# Mutating a nanobody against an actinomycete kinase

The target was a non-specific serine/threonine protein kinase from Actinomycetes, possibly a single domain of the full protein.

Target sequence: MLVDTATDDVDGLAVWDWAEGCELPGGTFAIERLGVGHRCETWLVWSVRLWAPAVLKAARPHQIHHPRAVKSLRRETAALAGNLHPALPRLLADGTDGTDGTDGTDDPIPHILVEYVDGPSLADELEDNGLLTVPETANLGAQLLPALMALHSRELAHLDVKPENVVLRDSRPVLIDFGSTRRIGSEQPAGHPVGTEGYASPAQEACEPVSAEMDLYSLGRTLAEACGELPDGLRFLLDPHPTAQRALTALADAAGELRPWPAWLRA

Starting nanobody: QVQLQESGGGLVQPGGSLRLSCAASGFFFRFYHLRWYRQAPGEEREFVAFIESSGGKTNYADSVKGRFTISRDNGKNTLYLQMNSLKPEDTAVYFCVARTNYKPKSWGQGTQVTVSS

Structure prediction before any mutation:
């Protein structure tokens, strides 16, 4: 059984009781709670400074002094800093600084602020509209793979790639939910692999050290679900040791008939 | 708490029209993507139409394309389905569905549409 790092609020421990319109950390105002994880909550907020909605991820009340809550938020900022690819949401603010006890503010709540990504998920799209064609699926993968490669170049793996975590903003994918992100080479929790059953690789399920290949496998499972069955040229994503360079070439070939750009660019 | 209440169903002859409404409350309507689903007796629920939170993108099941129009009025927190050129196979309970990517779907109670001579 895989451990899901995105935990529903069923554990009976404290959550914030912020009301609509309440001022929240980082100069934001509460719109609604979106979810509750093991150490953090996710909220839809209005940012006065940005004059825009955003997603706030904040340590839960019992976690505000816990070093692991801060470390989890800092892994997410490391993954999103610098806006490395259009298929990753933008990091809008890093509010983890006040958690080391030196910032002079009383009981600061560790938090980060991330771009609100508007659109249906790939999971919703598949449920509502059925399977994608192979070229559509490959185009989706051709956008997601470089985003994952950008994370991997920072020695981070997402570890929870699945249709529910792919949002289609104007029909272009954005990968969300970096709560499972881990440093490549690090150990997974003993007996509790990170990720989601059905998408996690055999190595991931066996709690092997975190690797970039785990994200490639999860991408392969995601694309297989999107089109029903991977074409022969893409089946290697489900092998034990796919490479990113081979995957990039195979996806580009399957995605379009035009070079140097995909057909949708002219449309 | 998300609350969705459909209305406007009824009995109509083939070729006729109906307009369904779904009144929403208990959430910030503008941040939710909205859908109509339908379920005929003895069948699974089937997607009918989608409208994104902004109102800019819509999508329809092939079986209703060109005959049905989904729309939303964010000022009134209301979702609509205009159904034209109705056929007996459109007979079903129609459900309003609201979802943001971060939360599970919220379903209304449904309204019966019956198309028969």
């Amino acid at each position: 059984m895989l451990v899901d790092t995105a935990t529903d609020d069923v554990d009976g421990l404290a959550v914030w009781d912020w009301a609509e319109g309440c001022e929240l950390p980082g100069g934001t105002f509460a719109i609604e709670r979106l979810g509750v994880g093991h150490r953090c909550e996710t909220w839809l907020v209005w940012s006065v400074r940005l004059w825009a909605p955003a997603v706030l991820k904040a340590a839960r009340p019992h976690q505000i002094h816990h070093p692991r809550a801060v470390k989890s938020l800092r892994r997410e900022t490391a993954a999103l800093a610098g806006n490395l690819h259009p298929a990753l949401p933008r990091l809008l603010a890093d509010g983890t600084d006040g958690t080391d006890g030196t910032d002079g503010t009383d009981d600061p709540i560790p938090h980060i602020l991330v771009e609100y990504v508007d659109g249906p998920s790939l999971a919703d799209e598949l449920e509502d509209n059925g399977l994608l064609t192979v070229p559509e699926t490959a185009n989706l993968g051709a956008q997601l793979l470089p985003a994952l490669m950008a994370l991997h170049s920072r020695e981070l793996a997402h570890l929870d790639v699945k249709p529910e975590n792919v949002v289609l903003r104007d029909s272009r994918p954005v990968l969300i939910d970096f709560g499972s992100t881990r440093r490549i080479g690090s150990e997974q929790p003993a007996g509790h692999p990170v990720g989601t059953e059905g998408y996690a690789s055999p190595a991931q399920e066996a709690c092997e050290p975190v690797s970039a290949e785990m994200d490639l496998y999860s991408l392969g499972r995601t694309l297989a679900e999107a089109c029903g069955e991977l074409p022969d040229g893409l089946r290697f994503l489900l092998d034990p040791h796919p490479t990113a360079q081979r995957a990039l070439t195979a996806l580009a070939d399957a995605a379009g008939e035009l070079r140097p750009w995909p057909a949708w660019l002219r449309a | 708490q998300v609350q969705l209440q459909e209305s406007g169903g009824g009995l109509v002859q083939p070729g006729g029209s109906l307009r369904l409404s779904c009144a929403a409350s208990g959430f910030f309507f503008r941040f939710y993507h909205l859908r109509w689903y339908r379920q005929a007796p003895g069948e699974e629920r089937e997607f009918v139409a989608f409208i994104e939170s902004s109102g800019g993108k819509t999508n329809y099941a092939d079986s209703v394309k060109g005959r049905f129009t989904i729309s939303r009025d964010n000022g009134k927190n209301t979702l609509y389905l205009q159904m034209n050129s109705l056929k007996p196979e459109d007979t079903a309970v129609y459900f309003c569905v609201a979802r943001t990517n971060y939360k599970p779907k919220s379903w209304g109670q449904g309204t019966q549409v019956t198309v028969s001579s």

The site on the kinase included strand residues Ile31 to Leu34, a loop from Glu115 to Ser121, and an acidic helix bearing Asp124, Glu127 and Asp128. Numbering is sequential along each chain, without an antibody scheme. All structures and outcomes came from computational prediction, and none was measured.

## Trial 1: N101A

N101A, in CDR3, raised predicted affinity over the starting nanobody and gave the new parent sequence. Asn101 had hydrogen-bonded to the backbone of target Gly119 and Ser121, whereas alanine simply rested against Ser121 and Val167. Binder Tyr102 gained contact with target Val55 and a hydrogen bond to the Val117 backbone, suggesting that a smaller neighbour let it settle better.

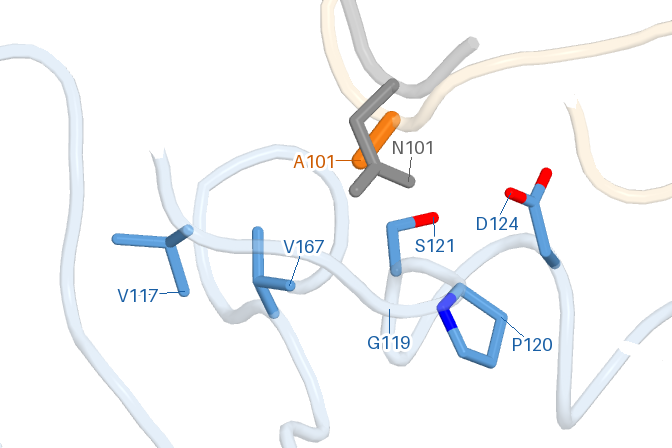
N101A, with the old side chain gray, the new one orange, and target residues including Gly119, Ser121 and Val167 blue. Throughout, dashed lines are the polar contacts of just the one model drawn; only those that persist from model to model count as bonds in the text.

## Trial 2: R99K and T100N

The CDR3 pair R99K and T100N scored above the parent sequence and was carried forward. Lysine preserved arginine's salt bridge to target Asp124, while Asn100 hydrogen-bonded to target Tyr116, which threonine had only grazed. That bond may have helped, but neither mutation was tested alone.

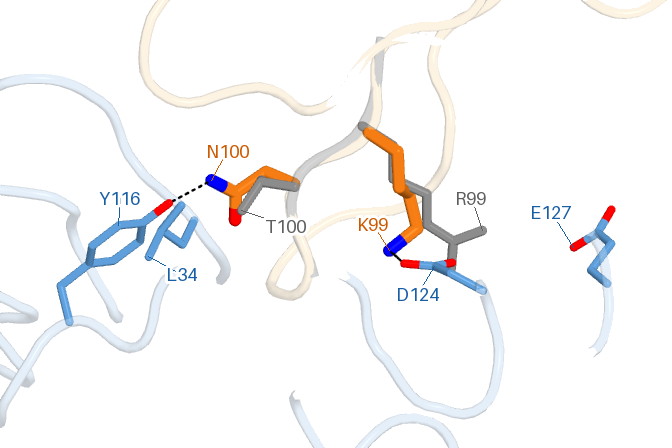
R99K and T100N with target Leu34, Tyr116, Asp124 and Glu127.

## Trial 3: H33N

With H33N in CDR1, predicted affinity was lower. Histidine had hydrogen-bonded to target Asp118 and the Gly119 backbone; asparagine hardly reached Gly119 and Pro120, and binder Phe50 also lost contact with Pro120. The smaller side chain probably left this loop poorly covered.

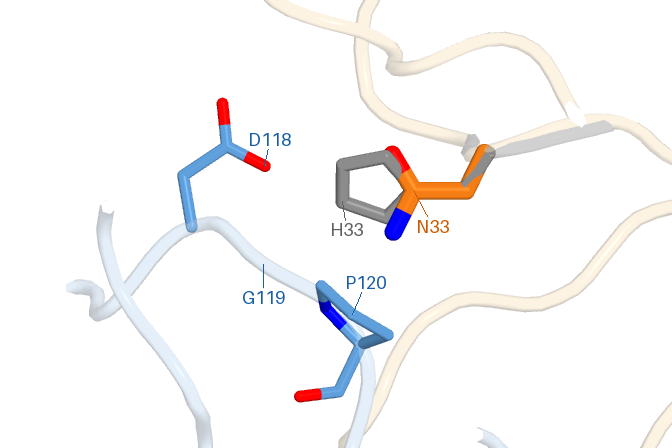
H33N beside target Asp118, Gly119 and Pro120.

## Trial 4: N100M and Y102I

Together, N100M and Y102I in CDR3 scored below the parent sequence. Methionine replaced the hydrogen bond to target Tyr116 with packing against Leu34 and Tyr116. Ile102 retained target Leu34 but gave up tyrosine's contacts with Val55, Tyr116, Ile176 and the Val117 backbone. Its shorter reach was a plausible cause, though either mutation could have contributed.

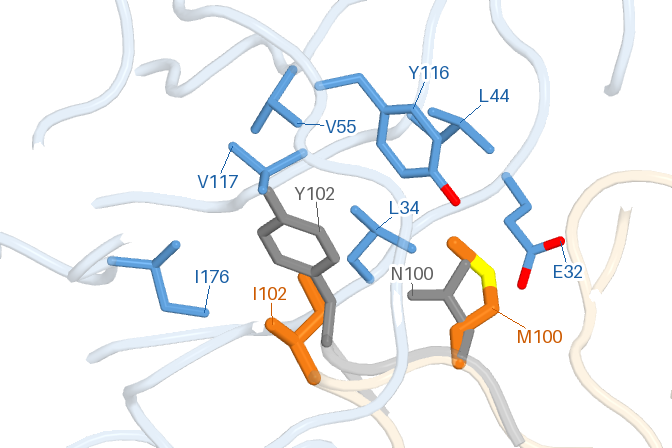
N100M and Y102I among target Leu34, Val55, Tyr116, Val117 and Ile176.

## Trial 5: F28W and S53H

Combining F28W in CDR1 with S53H in CDR2 lowered predicted affinity. Tryptophan kept phenylalanine's contacts with target Glu20 and Ile31 and added hydrogen bonds to Glu20 and, through its backbone, Glu32. Histidine, like serine, bonded to target Asp118. Apart from binder Phe50 leaving target Pro120, the contacts offered little explanation.

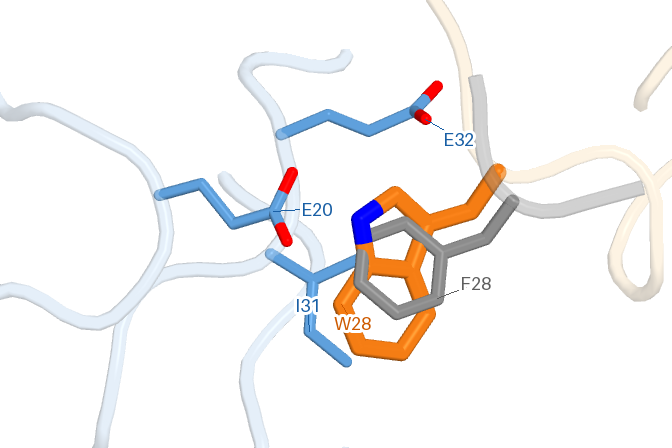
F28W near target Glu20, Ile31 and Glu32.

## Trial 6: Y32H and K105L

Y32H in CDR1 with K105L in CDR3 scored far below the parent sequence. His32 lost tyrosine's hydrogen bond to target Glu32, and leucine could not replace lysine's salt bridge to target Glu127. The bond from the binder's Phe31 backbone to target Tyr116 also disappeared. Losing polar anchors in separate parts of the site may explain the large drop.

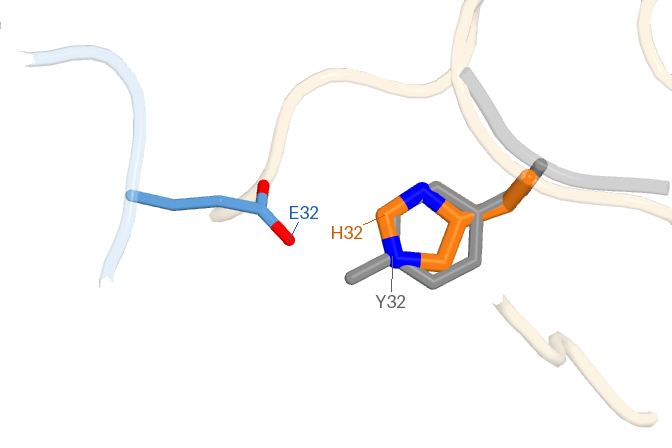
Y32H next to target Glu32.

## Trial 7: Y102S

Predicted affinity fell with Y102S. Serine still touched target Leu34, but the packing against Val55, Tyr116 and Ile176 and the bond to the Val117 backbone were gone. This single mutation suggested that tyrosine's ring filled a hydrophobic recess while placing its hydroxyl near a backbone partner.

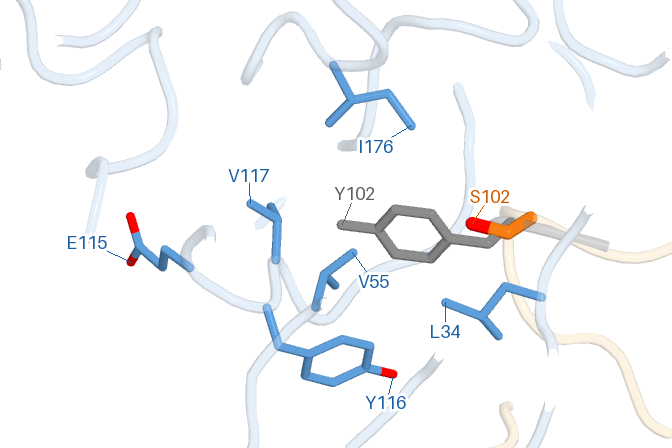
Y102S with target Leu34, Val55, Tyr116, Val117 and Ile176.

## Trial 8: Y32W and Y102P

Y32W plus Y102P gave much lower predicted affinity. Tryptophan maintained the hydrogen bond and packing with target Glu32, but proline kept only Leu34 of tyrosine's target partners. Binder Phe31 and Asn100 both lost their hydrogen bonds to target Tyr116, so the disturbance seemed to extend beyond the mutated positions.

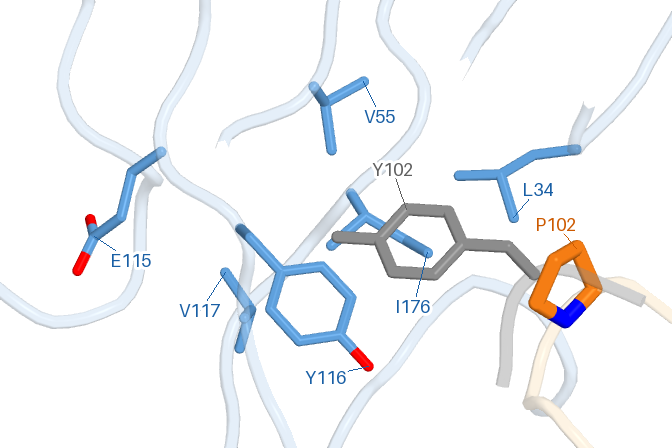
Y102P among target Leu34, Val55, Tyr116 and Ile176.

## Trial 9: E52S

E52S, in CDR2, left predicted affinity essentially unchanged and was not kept. Neither glutamate nor serine made a lasting target contact, which probably explained the tolerance. Binder Phe50 lost contact with target Pro120 at no evident cost.

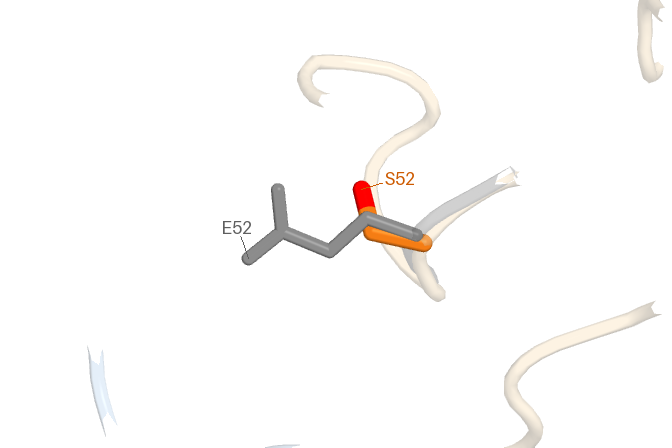
E52S, with no target residue close enough to be drawn.

## Trial 10: F28W and Y102I

The variant carrying F28W and Y102I scored below the parent sequence. Trp28 again added a hydrogen bond to target Glu20, while Ile102 reached only target Leu34 and binder Asn100 lost its bond to target Tyr116. Any benefit from tryptophan apparently failed to cover the CDR3 losses.

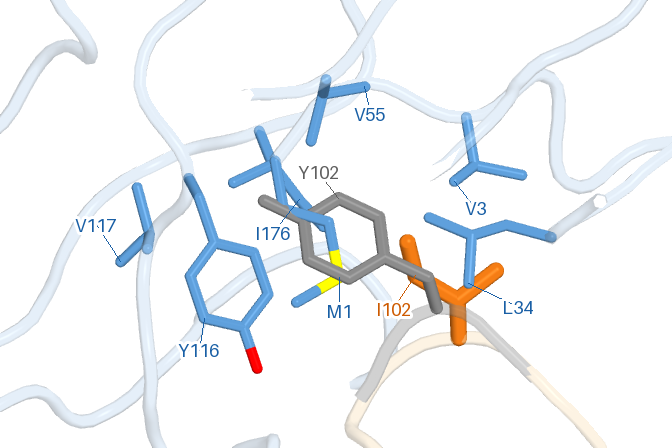
Y102I with target Leu34, Val55, Tyr116, Val117 and Ile176.

## Trial 11: F31D

F31D, in CDR1, sharply lowered predicted affinity. Phenylalanine had nestled among target Ile31, Leu44, Pro53 and Tyr116. Aspartate touched only Tyr116, lost the backbone hydrogen bond to it, and brought a negative charge near target Asp118. Uncovered hydrophobic surface and charge repulsion probably both contributed.

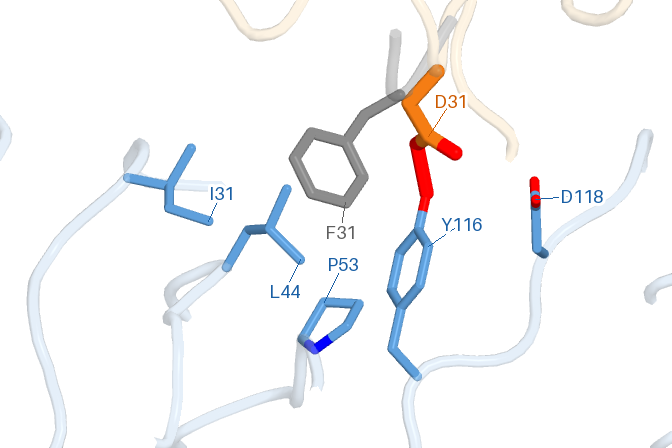
F31D among target Ile31, Leu44, Pro53, Tyr116 and Asp118.

## Trial 12: N100R

N100R scored far below the parent sequence. Arginine exchanged the hydrogen bond to target Tyr116 for a salt bridge with Glu32 and contact with Leu34. Meanwhile, binder Phe31 lost its backbone bond to target Tyr116, and binder Ala101 left target Val167. Accommodating the long, charged side chain may have displaced its neighbours.

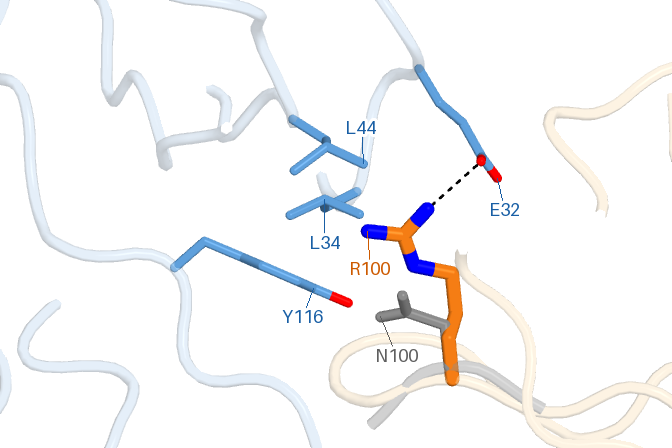
N100R near target Glu32, Leu34, Leu44 and Tyr116.

## Trial 13: Y32W and Y102N

Predicted affinity was far lower with Y32W and Y102N. Trp32 held on to target Glu32, but Asn102 merely brushed target Leu34 and made none of tyrosine's other contacts. Binder Phe31 and Asn100 again lost their bonds to target Tyr116. The drop exceeded that of Y102S, so tryptophan may have shared responsibility.

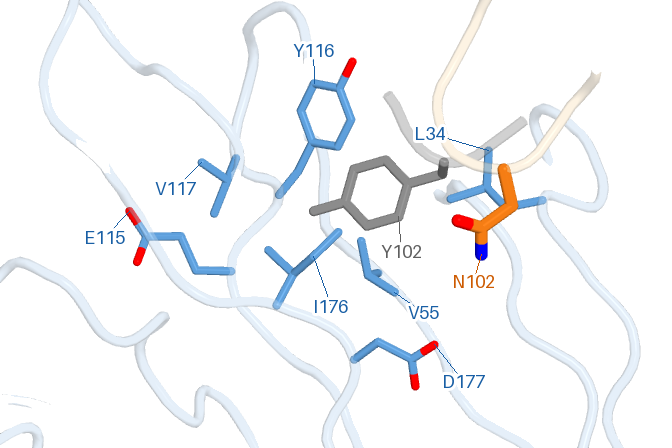
Y102N with target Leu34, Val55, Tyr116 and Ile176.

## Trial 14: F28N and K99D

F28N with K99D scored about level with the parent sequence, which was retained. Asn28 gave up contact with target Glu20 but hydrogen-bonded to Glu32 and the Ile31 backbone. Asp99 replaced the salt bridge to target Asp124 with a like-charge approach, while binder Lys105 gained a bridge to target Asp128. Gains and losses may have cancelled.

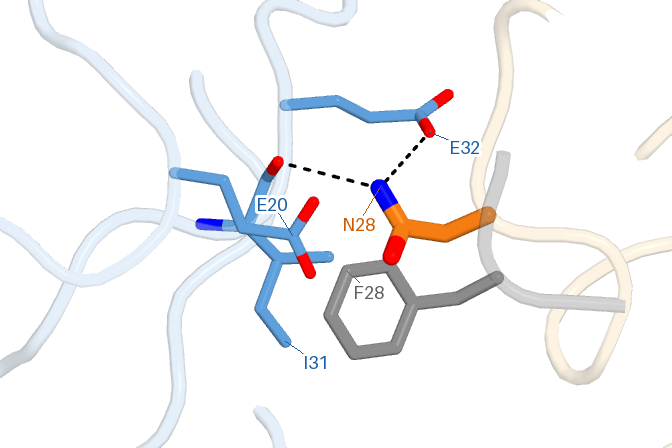
F28N beside target Glu20, Ile31 and Glu32.

## Trial 15: H33L and K105R

H33L and K105R together gave higher predicted affinity, and both entered the parent sequence. Leucine gave up histidine's hydrogen bonds but lay against target Gly119 and Pro120. Where lysine had paired only with target Glu127, arginine formed salt bridges with Asp124, Glu127 and Asp128, although binder Arg35 lost its bridge to Asp124. Nonpolar coverage of the loop, broader charge pairing, or both could account for the gain.

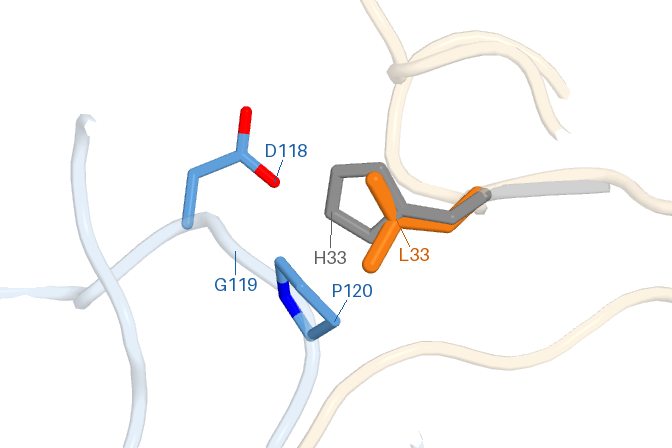
H33L beside target Asp118, Gly119 and Pro120.

## Trial 16: S53W

S53W scored below the updated parent sequence. Tryptophan kept a hydrogen bond to target Asp118 and added packing there, while binder Lys57 lost its bond to target Ser171. The contacts did not clearly explain the result, though a bulky ring may suit this polar spot poorly.

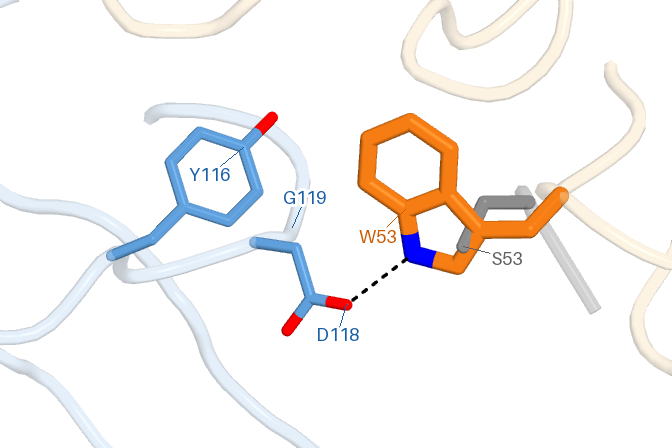
S53W near target Tyr116, Asp118 and Gly119.

## Trial 17: A101F

A101F lowered predicted affinity. Phenylalanine reached target Ser121 and Ile176 as well as alanine's partner Val167, but binder Tyr102 lost its hydrogen bond to the target Val117 backbone. That bond had also been absent with Asn101, supporting the idea that a small residue here left room for tyrosine.

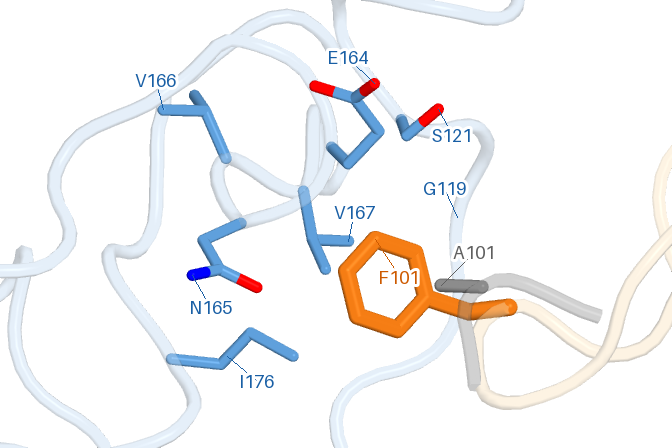
A101F among target Ser121, Glu164, Val167 and Ile176.

## The final design

The best design came from trial 15. It carried H33L, R99K, T100N, N101A and K105R, had a confidently modelled interface, and scored far above the starting nanobody.

Final sequence: QVQLQESGGGLVQPGGSLRLSCAASGFFFRFYLLRWYRQAPGEEREFVAFIESSGGKTNYADSVKGRFTISRDNGKNTLYLQMNSLKPEDTAVYFCVAKNAYKPRSWGQGTQVTVSS

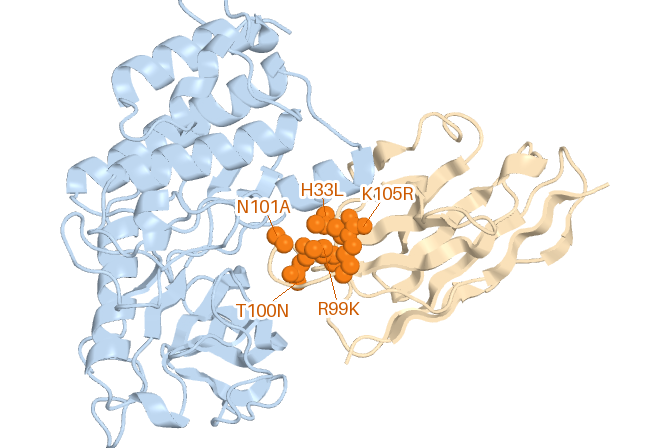
The final complex, with the target pale blue, the binder pale orange, and side chains that differ from the start as orange spheres.

## What this target wants from a binder

The predictions favored aromatic anchors around target Tyr116: binder Phe31 against target Ile31, Leu44 and Pro53, and binder Tyr102 against target Leu34, Val55 and Ile176, bonded to the Val117 backbone. Every large drop coincided with loss of the backbone hydrogen bond from binder position 31 to Tyr116. Binder Tyr32 also seemed worth keeping, although it was only changed in pairs.

Facing the acidic helix, the favored binder presented Arg35, Lys99 and Arg105. Along the target loop it used nonpolar Leu33, small Ala101 and small, polar Ser53. Leu33 and Arg105 were supported only jointly, as were Lys99 and Asn100, and the charge at 99 could be reversed without net cost alongside F28N.

The predictions argued against aspartate at binder position 31, asparagine at 33, arginine at 100, bulky rings at 53 or 101, and smaller, nonaromatic residues at 102. Added contacts were not favored when they came at the expense of the aromatic anchors.